Designing a minibinder against a pyridoxamine 5'-phosphate oxidase family protein

A tryptophan on a beta strand is the landmark of this site on a pyridoxamine 5'-phosphate oxidase family protein from a Spirochaetales bacterium. The site also includes several arginines and a helical stretch rich in hydrophobic side chains. All structures and binding outcomes here come from computational prediction, and none has been measured in an experiment.

Target sequence: MTVQEMLRKLDGLLEVSRVGILTTVDPEGYPRSRWMTPTFVPGREGMLYAVTSPTFAKTVQIAKHPKVGWIFQTRALDEIMTVHGKINIIENPALRQEVQEALGRNLSIFWRVNPREQDLVVLETVIEEITYFNPMKNERYKVVV

Starting binder, 63 residues: MEEYLEKFKAALGDEVDEETIRRAFRLARRVVRERLGVSPESDPFNQGIVLAANFEYFLERLQ

Predicted starting complex, target first:
Amino acid sequence: MTVQEMLRKLDGLLEVSRVGILTTVDPEGYPRSRWMTPTFVPGREGMLYAVTSPTFAKTVQIAKHPKVGWIFQTRALDEIMTVHGKINIIENPALRQEVQEALGRNLSIFWRVNPREQDLVVLETVIEEITYFNPMKNERYKVVV
Amino acid sequence: MEEYLEKFKAALGDEVDEETIRRAFRLARRVVRERLGVSPESDPFNQGIVLAANFEYFLERLQ
Repeated sequence: MTVQEMLRKLDGLLEVSRVGILTTVDPEGYPRSRWMTPTFVPGREGMLYAVTSPTFAKTVQIAKHPKVGWIFQTRALDEIMTVHGKINIIENPALRQEVQEALGRNLSIFWRVNPREQDLVVLETVIEEITYFNPMKNERYKVVV
Repeated sequence: MEEYLEKFKAALGDEVDEETIRRAFRLARRVVRERLGVSPESDPFNQGIVLAANFEYFLERLQ
């Protein structure tokens, strides 16, 4: 499996699952996990984007501990993918808009019911490693980016 | 999460019948509670996003 093939698998899995789990390290050294709705942005390959609130404790954790993990799975648990990488907070308004547009097909109803609820922060994960596991076929792949 | 049902009904009531909205909501709620397997003490903002993403997924398939 090439890096490009693994990125395409992850993009396809996100189309089906719509969600992933982000794990960060808090200031006390504990892993903290939460569901997120990440996406890829055209022209920004190898990077995974998500939005969150500016006051969320995980954004403070990111400033101190940028190494993160993601896990993605189908609802049937027959495909599982993980990502290891380093996460950043992006403040650029143009990139924020691009991410919101890329998320639009998966979050349009959320924005209809919460049009101005909170200021948004864009999280960018620079991908360093991707794994794939299909337990039904006993298939495992790993690539380093 | 329960407050989102009324929000979905208010936003979509002219486009989608109420029973379909309720069914999509119940399916999305079940996925969030049971199948993702994580009970994060997460930001309500992120919980709302995840719930809405799954609601939209099921709504598309119920129509």

At the start, the binder's helix 2 lies against target Trp35, and helix 1 meets target Ile109, Arg112, Val113 and Asn114. Helix 3 reaches both regions.

1. The first variant changes binder Asp14 to Gly, Val38 to Ile and Ser42 to Gln. Val38 in helix 2 rests against target Trp35. Of the two loop residues, Asp14 has no lasting contact and Ser42 grazes target Arg34. Predicted affinity is about the same, so the starting design stays. Gln42 meets target Trp35 and hydrogen bonds to its backbone, while Ile38 lets go of it, so gain and loss may cancel.

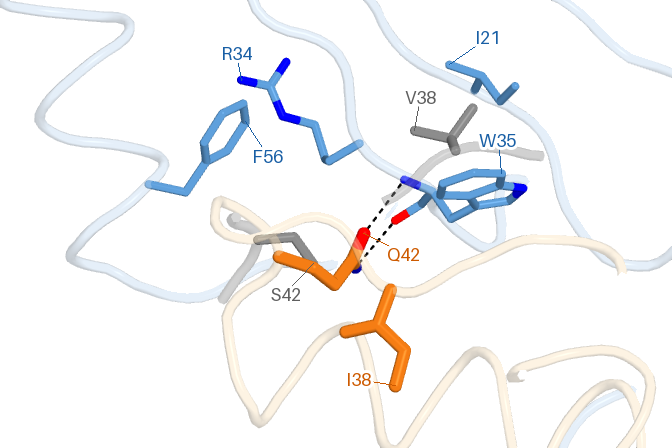
Ser42 to Gln and Val38 to Ile near target Arg34 and Trp35, with old side chains gray, new ones orange and target residues blue. Throughout, dashed lines are the polar contacts of just the one model drawn; the text follows the consensus of the predictions, so the two can differ.

2. Binder Ser39, a loop residue with no regular partner on the target, becomes Leu. This is expected to leave affinity essentially unchanged and is not kept. Leu39 does reach target Arg34 and Trp35, but that added contact apparently counts for little on its own.

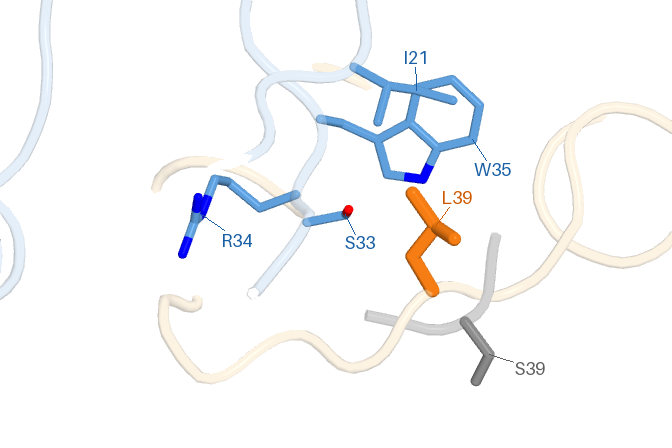
Ser39 to Leu, with target Ile21, Ser33, Arg34 and Trp35.

3. In helix 1, binder Phe8 sits against target Ile109 and Val113, and this variant makes it Tyr. No real change in affinity is predicted, and Phe stays. Tyr8 keeps the same partners, suggesting that either ring serves, although binder Tyr4 loses its hydrogen bond to target Asn114.

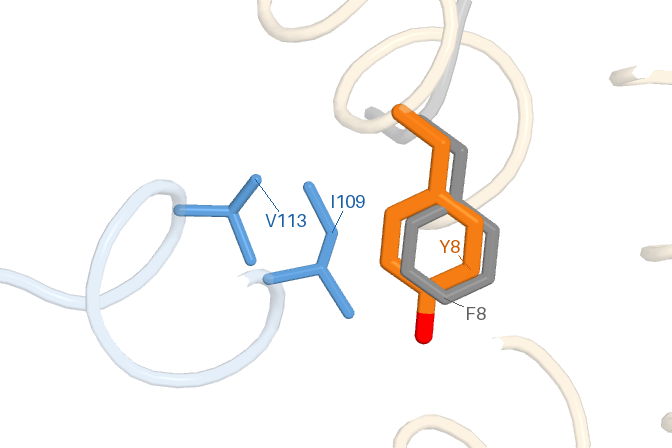
Phe8 to Tyr beside target Ile109 and Val113.

4. Binder Val31 to Glu alters a helix 2 position that has no persistent target contact. The mutation is expected to enhance affinity and gives the best design so far. Glu31 forms a salt bridge with target Arg75, and binder Val50 picks up target Met36. The likely benefit is a negative charge placed within reach of the arginine.

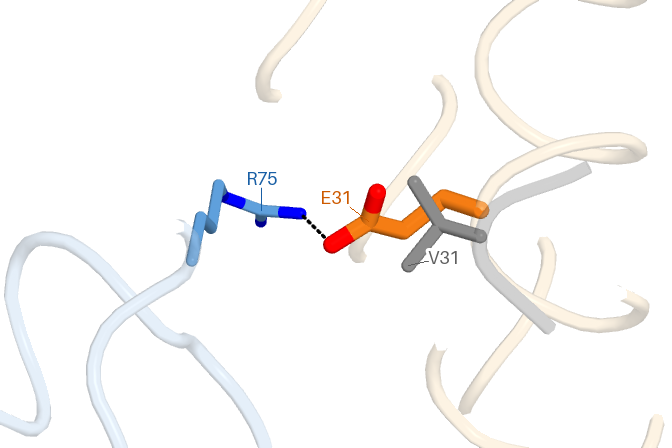
Val31 to Glu, with target Arg75.

5. Next come binder Glu31 to Arg and Tyr57 to His. Glu31 pairs with target Arg75, while Tyr57 in helix 3 lies along target Arg18 and Arg75. Together they are expected to reduce affinity, and both are dropped. The binder can no longer be placed reliably, so its new contacts are unknown. Repulsion between arginines is plausible, but losing the larger ring may also matter.

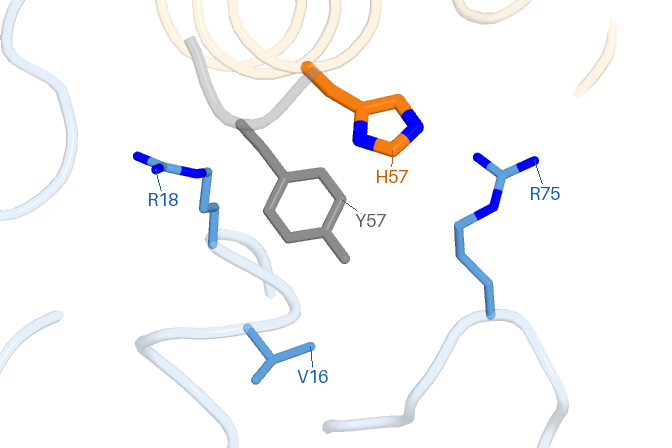
Tyr57 to His among target Val16, Arg18 and Arg75.

6. This variant pairs binder Arg35 to Gln with Glu56 to Leu. Arg35 in helix 2 touches the similarly charged target Arg75. Glu56 in helix 3 nestles against target Asn106 through Ile109, hydrogen bonding to that stretch at the Ser108 side chain and the Ser108 and Ile109 backbone. Predicted affinity falls, and the pair is discarded. No dependable binding geometry emerges. Leucine cannot replace the carboxylate's hydrogen bonds, making it the likelier cause, though the mutations are not separated.

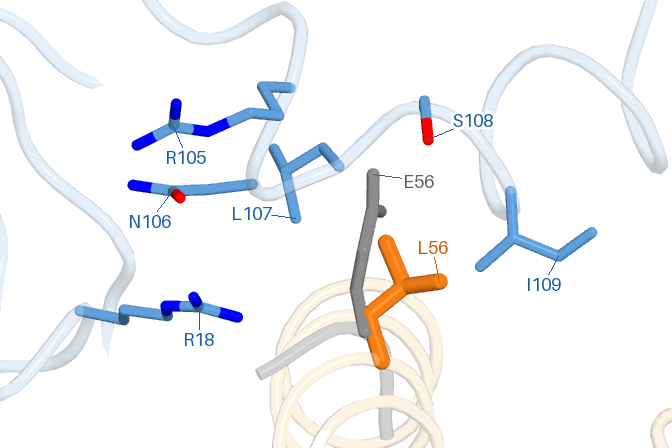
Glu56 to Leu, with target Arg18 and Arg105 through Ile109.

7. Binder Tyr4 becomes Lys and Arg35 becomes Leu. Tyr4 in helix 1 contacts target Val113 and hydrogen bonds to target Asn114, while Arg35 adjoins target Arg75. The combination is expected to reduce affinity and is set aside. The binder's placement is uncertain. Removing the ring from helix 1 may outweigh any relief of charge repulsion, or leucine may itself fit poorly.

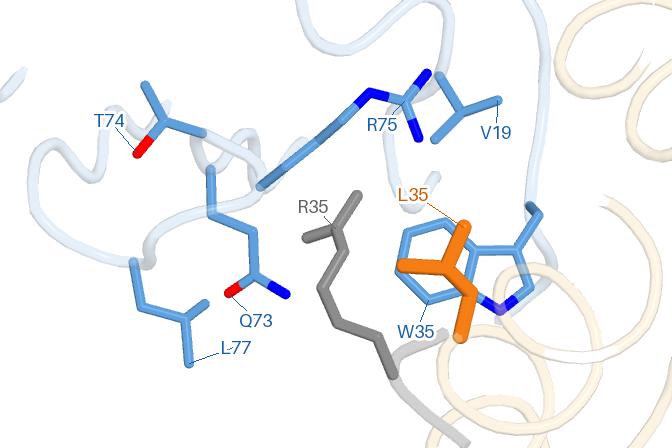
Arg35 to Leu, overlaid on the earlier design's pose, near target Val19, Trp35 and Arg75.

8. Binder Ser39 to Leu returns, now with Phe45 to Ile and Ile49 to Met in helix 3. Ser39 skims target Ser33; Phe45 meets target Val51, Thr52, Ser53, Phe110 and Leu120; and Ile49 meets target Thr37, Leu107 and Phe110. The set is expected to enhance affinity greatly, and all three are carried forward. Met49 keeps the old partners and adds target Val51 and Trp111. Ile45 touches target Ser53, Glu117 and Leu120, and Leu39 covers target Ser33 through Trp35. Perhaps a smaller residue at 45 lets the flexible methionine reach farther into the hydrophobic patch, but no single mutation can take the credit.

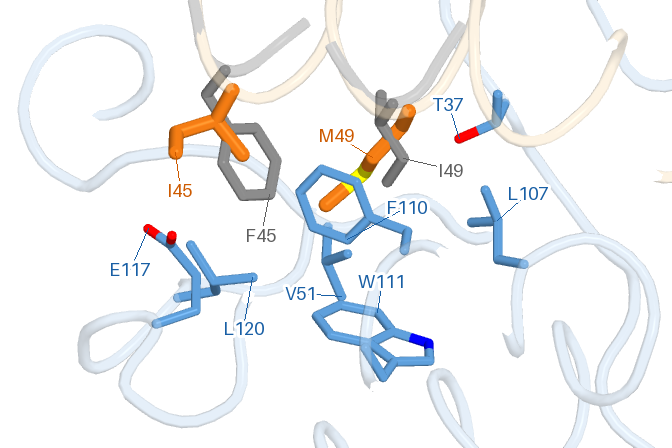
Ile49 to Met and Phe45 to Ile, with target Val51, Leu107, Phe110, Trp111 and Leu120.

9. Binder Leu12, which touches target Ile109 from helix 1, is mutated to Phe. A large loss of affinity is predicted, so Leu stays. Phe12 contacts target Ile109 and Arg112, but binder Glu56 loses its contact with target Leu107 and its hydrogen bond to the target Ser108 backbone, gaining a salt bridge to target Arg18. The bulkier ring seems to disturb the fit of helix 3.

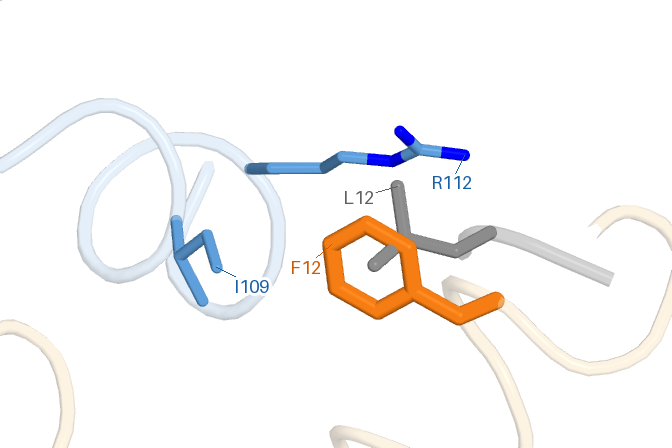
Leu12 to Phe beside target Ile109 and Arg112.

10. Binder Ile45 to Tyr replaces the helix 3 side chain that meets target Ser53, Glu117 and Leu120. It is expected to reduce affinity and is not adopted. Tyr45 recovers much of the original phenylalanine's footprint, including target Thr52 and Phe110, while binder Met49 loses target Trp111. This supports the idea that a ring here competes with the methionine for room.

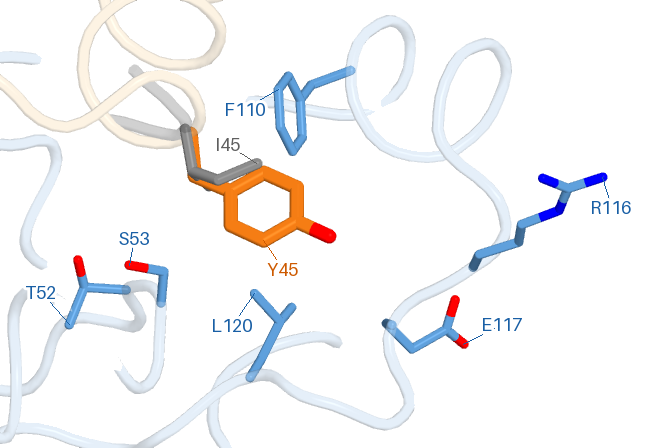
Ile45 to Tyr, with target Thr52, Ser53, Phe110 and Leu120.

11. Here binder Gly37 in helix 2 becomes Asn, and Phe58 in helix 3 becomes Tyr. The old residues only brush target Trp35 and Arg75, respectively. Predicted affinity rises, making this the best design so far. Asn37 has no consistent partner and Tyr58 still just brushes target Arg75, so the contacts do not explain the gain.

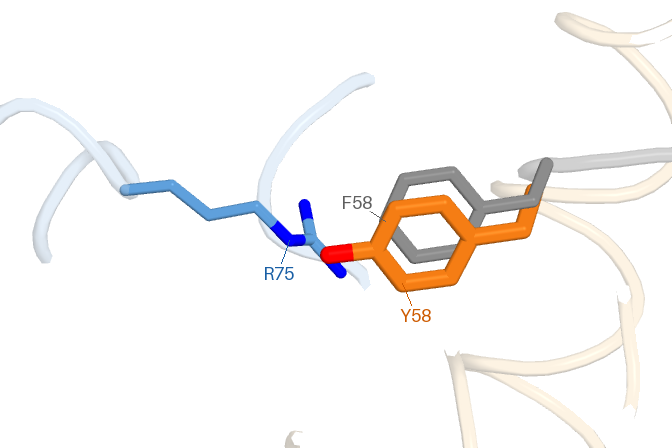
Phe58 to Tyr, with target Arg75.

12. Binder Ala52, in helix 3 against target Phe110, is changed to Trp. This is expected to reduce affinity sharply, and Ala is retained. Trp52 reaches target Ile109, Phe110 and Val113, but binder Phe8 loses target Ile109 and Val113, and binder Tyr4 also loses the latter. The indole probably displaces helix 1 from surface it already covered.

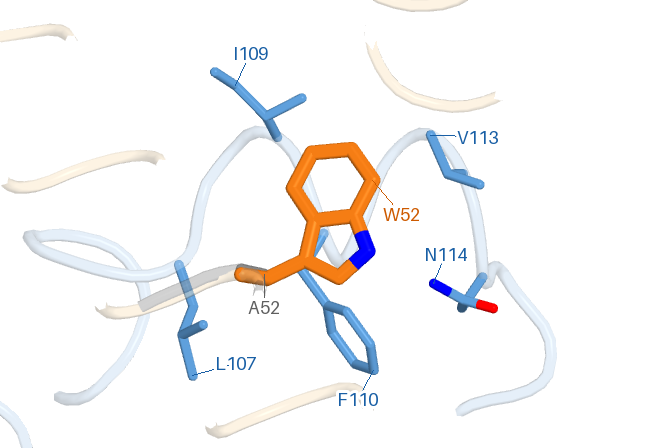
Ala52 to Trp among target Leu107, Ile109, Phe110 and Val113.

13. Binder Phe8 to Tyr is combined with Arg35 to Met. Phe8 contacts target Ile109 and Val113, and Arg35 sits near the positive charge of target Arg75. The pair is expected to enhance affinity, and both are kept. Tyr8 holds the same partners, while Met35 settles against target Val19 and Trp35, with a backbone hydrogen bond to the latter. Since Tyr8 alone was neutral earlier, trading repulsion for hydrophobic contact is the likelier explanation, though Met35 is never tested alone.

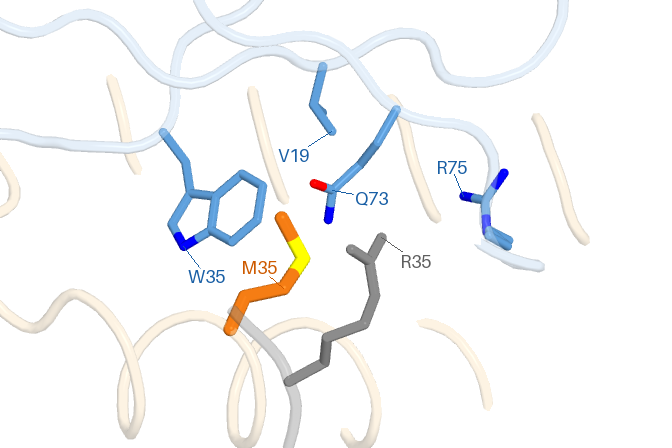
Arg35 to Met, with target Val19, Trp35, Gln73 and Arg75.

14. Binder Asn37, in helix 2 and without a stable target contact, becomes Lys. Expected affinity hardly moves, so Asn remains. Lys37 finds no partner either, which probably explains why the swap is tolerated.

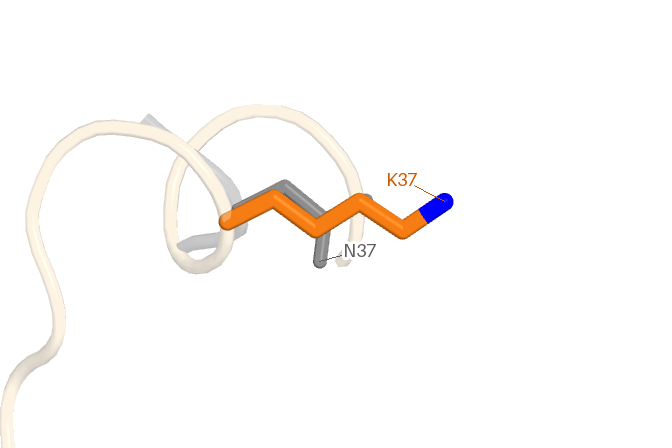
Asn37 to Lys, with no target residue near enough to show.

15. In helix 3, binder Asn54 hydrogen bonds to target Arg75, and this variant makes it Arg. Affinity is predicted to stay level, and the mutation is left behind. Arg54 bonds to the backbone of target Val16 and Ser17, and binder Glu34 pairs with target Arg75. Meanwhile binder Tyr57 loses that arginine and binder Glu56 loses its bond to the target Ser108 backbone, so the changes may offset each other.

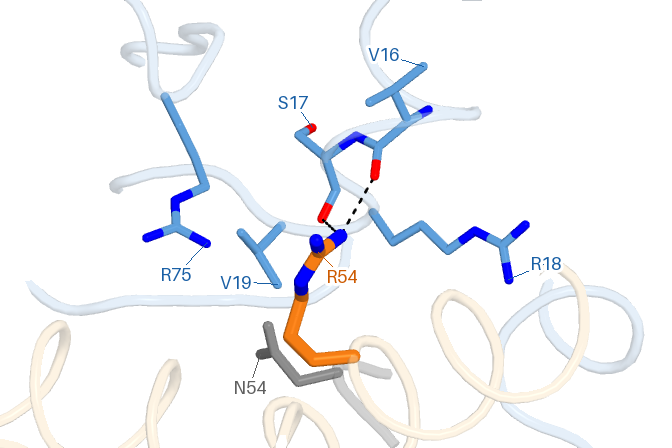
Asn54 to Arg near target Val16, Ser17 and Arg75.

16. This variant carries binder Leu36 to Arg, Leu39 to Trp and Glu56 to Asp. Leu36 in helix 2 grazes target Trp35, Leu39 contacts target Ile21, Ser33 and Trp35, and Glu56 engages target Asn106, Ser108 and Ile109. The three are expected to reduce affinity and are dropped. Arg36 has no steady partner, Trp39 misses target Ile21, and Asp56 keeps the backbone hydrogen bonds but loses target Asn106. Binder Met35 also slips off target Val19. Several small losses of fit may add up.

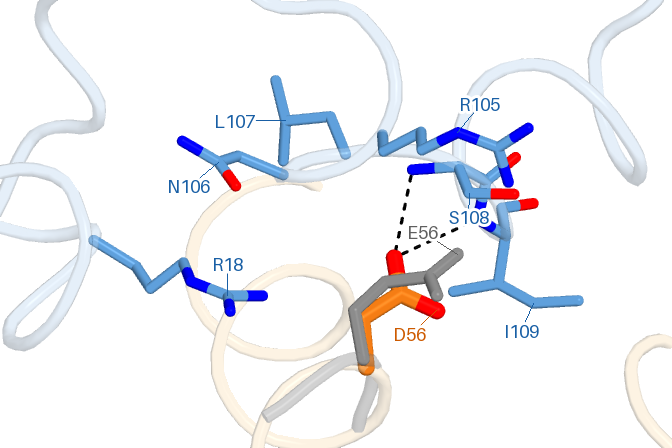
Glu56 to Asp beside target Asn106, Ser108 and Ile109.

17. Binder Tyr4 goes to Arg and Phe55 to Pro, replacing rings that lean on target Val113 and Ile109, respectively. Predicted affinity drops steeply, and neither is kept. The complex is too uncertain to read contacts from. Proline lacks the backbone NH used in helical hydrogen bonding and may distort helix 3, although losing either ring could contribute.

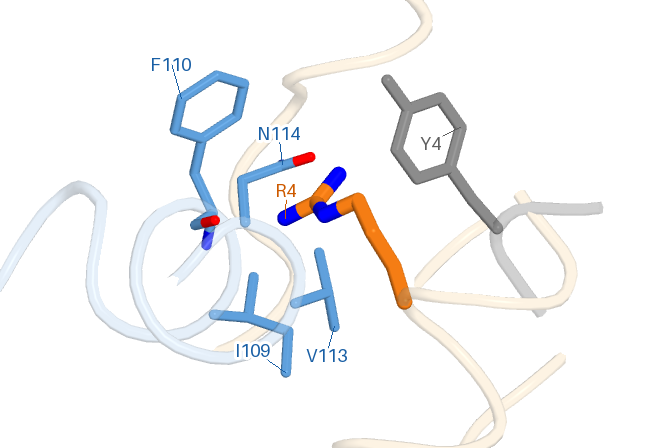
Tyr4 to Arg, overlaid on the earlier design's pose, near target Val113 and Asn114.

18. The mutations here are binder Tyr8 to His, Glu41 to Leu and Ala53 to Thr. Tyr8 covers target Ile109 and Val113. Loop residue Glu41 touches target Arg32 and forms a salt bridge with target Arg34. Ala53 in helix 3 lightly contacts target Arg18, Val19, Thr37, Asn106 and Leu107. The variant is expected to reduce affinity substantially and is rejected. His8 loses target Ile109 and Leu41 loses the salt bridge, while Thr53 presses on target Arg18 and Leu107 and bonds to the target Asn106 backbone. Either loss, or crowding at 53, could be responsible.

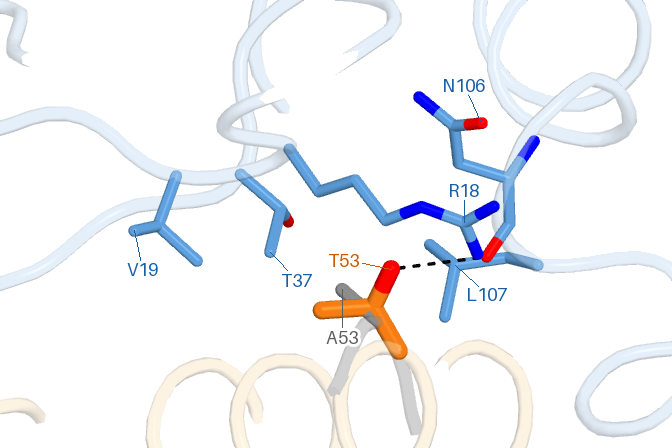
Ala53 to Thr among target Arg18, Val19, Thr37, Asn106 and Leu107.

19. Binder Gly48, in helix 3 at the edge of target Phe110, becomes Ala. The predicted effect on affinity is negligible, and Gly stays. The new methyl group rests against the target's ring, where it seems to fit without adding much.

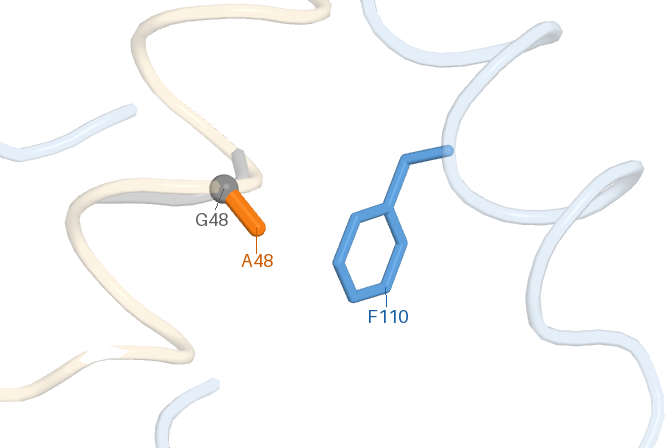
Gly48 to Ala beside target Phe110.

The best design overall is variant 13, with far better predicted affinity than the start. It carries Phe8 to Tyr, Val31 to Glu, Arg35 to Met, Gly37 to Asn, Ser39 to Leu, Phe45 to Ile, Ile49 to Met and Phe58 to Tyr.

Final sequence: MEEYLEKYKAALGDEVDEETIRRAFRLARREVREMLNVLPESDPINQGMVLAANFEYYLERLQ

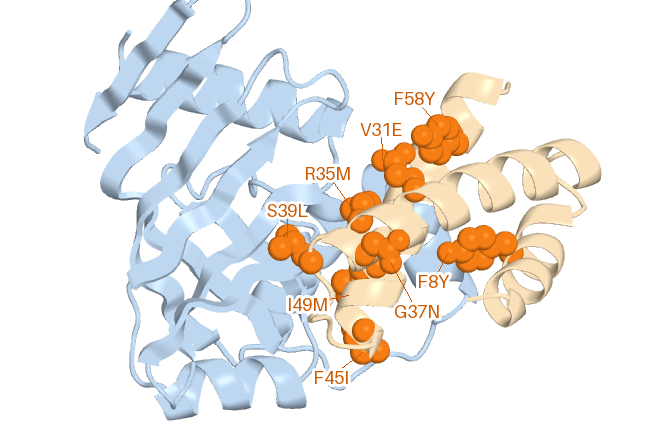
The final complex, with the target pale blue, the binder pale orange and side chains that differ from the start as orange spheres.

For this target, the predictions favor well-sized hydrophobic side chains over sheer bulk. Around target Trp35, that means binder Met35, Leu39 and Val50. Near target Leu107 and Phe110, it means a flexible Met49 with a nonaromatic Ile45 and a small Ala52. Target Ile109 and Val113 are covered by binder Leu12 and rings at 4, 8 and 55, with either Phe or Tyr serving at 8. Several of these preferences rest on combined mutations and remain tentative.

Among polar contacts, the predictions favor an acid at binder position 31 facing target Arg75, and they appear to favor Glu56 against the backbone of target Ser108 and Ile109. Binder Glu15, Glu41 and Glu60 pair with target Arg112, Arg34 and Arg18, respectively. The clearest things to avoid are large rings at binder positions 12, 45 and 52, which gain contacts at their neighbors' expense. Positive charge at binder 31 or 35 and proline within helix 3 also look unfavorable, on less direct evidence.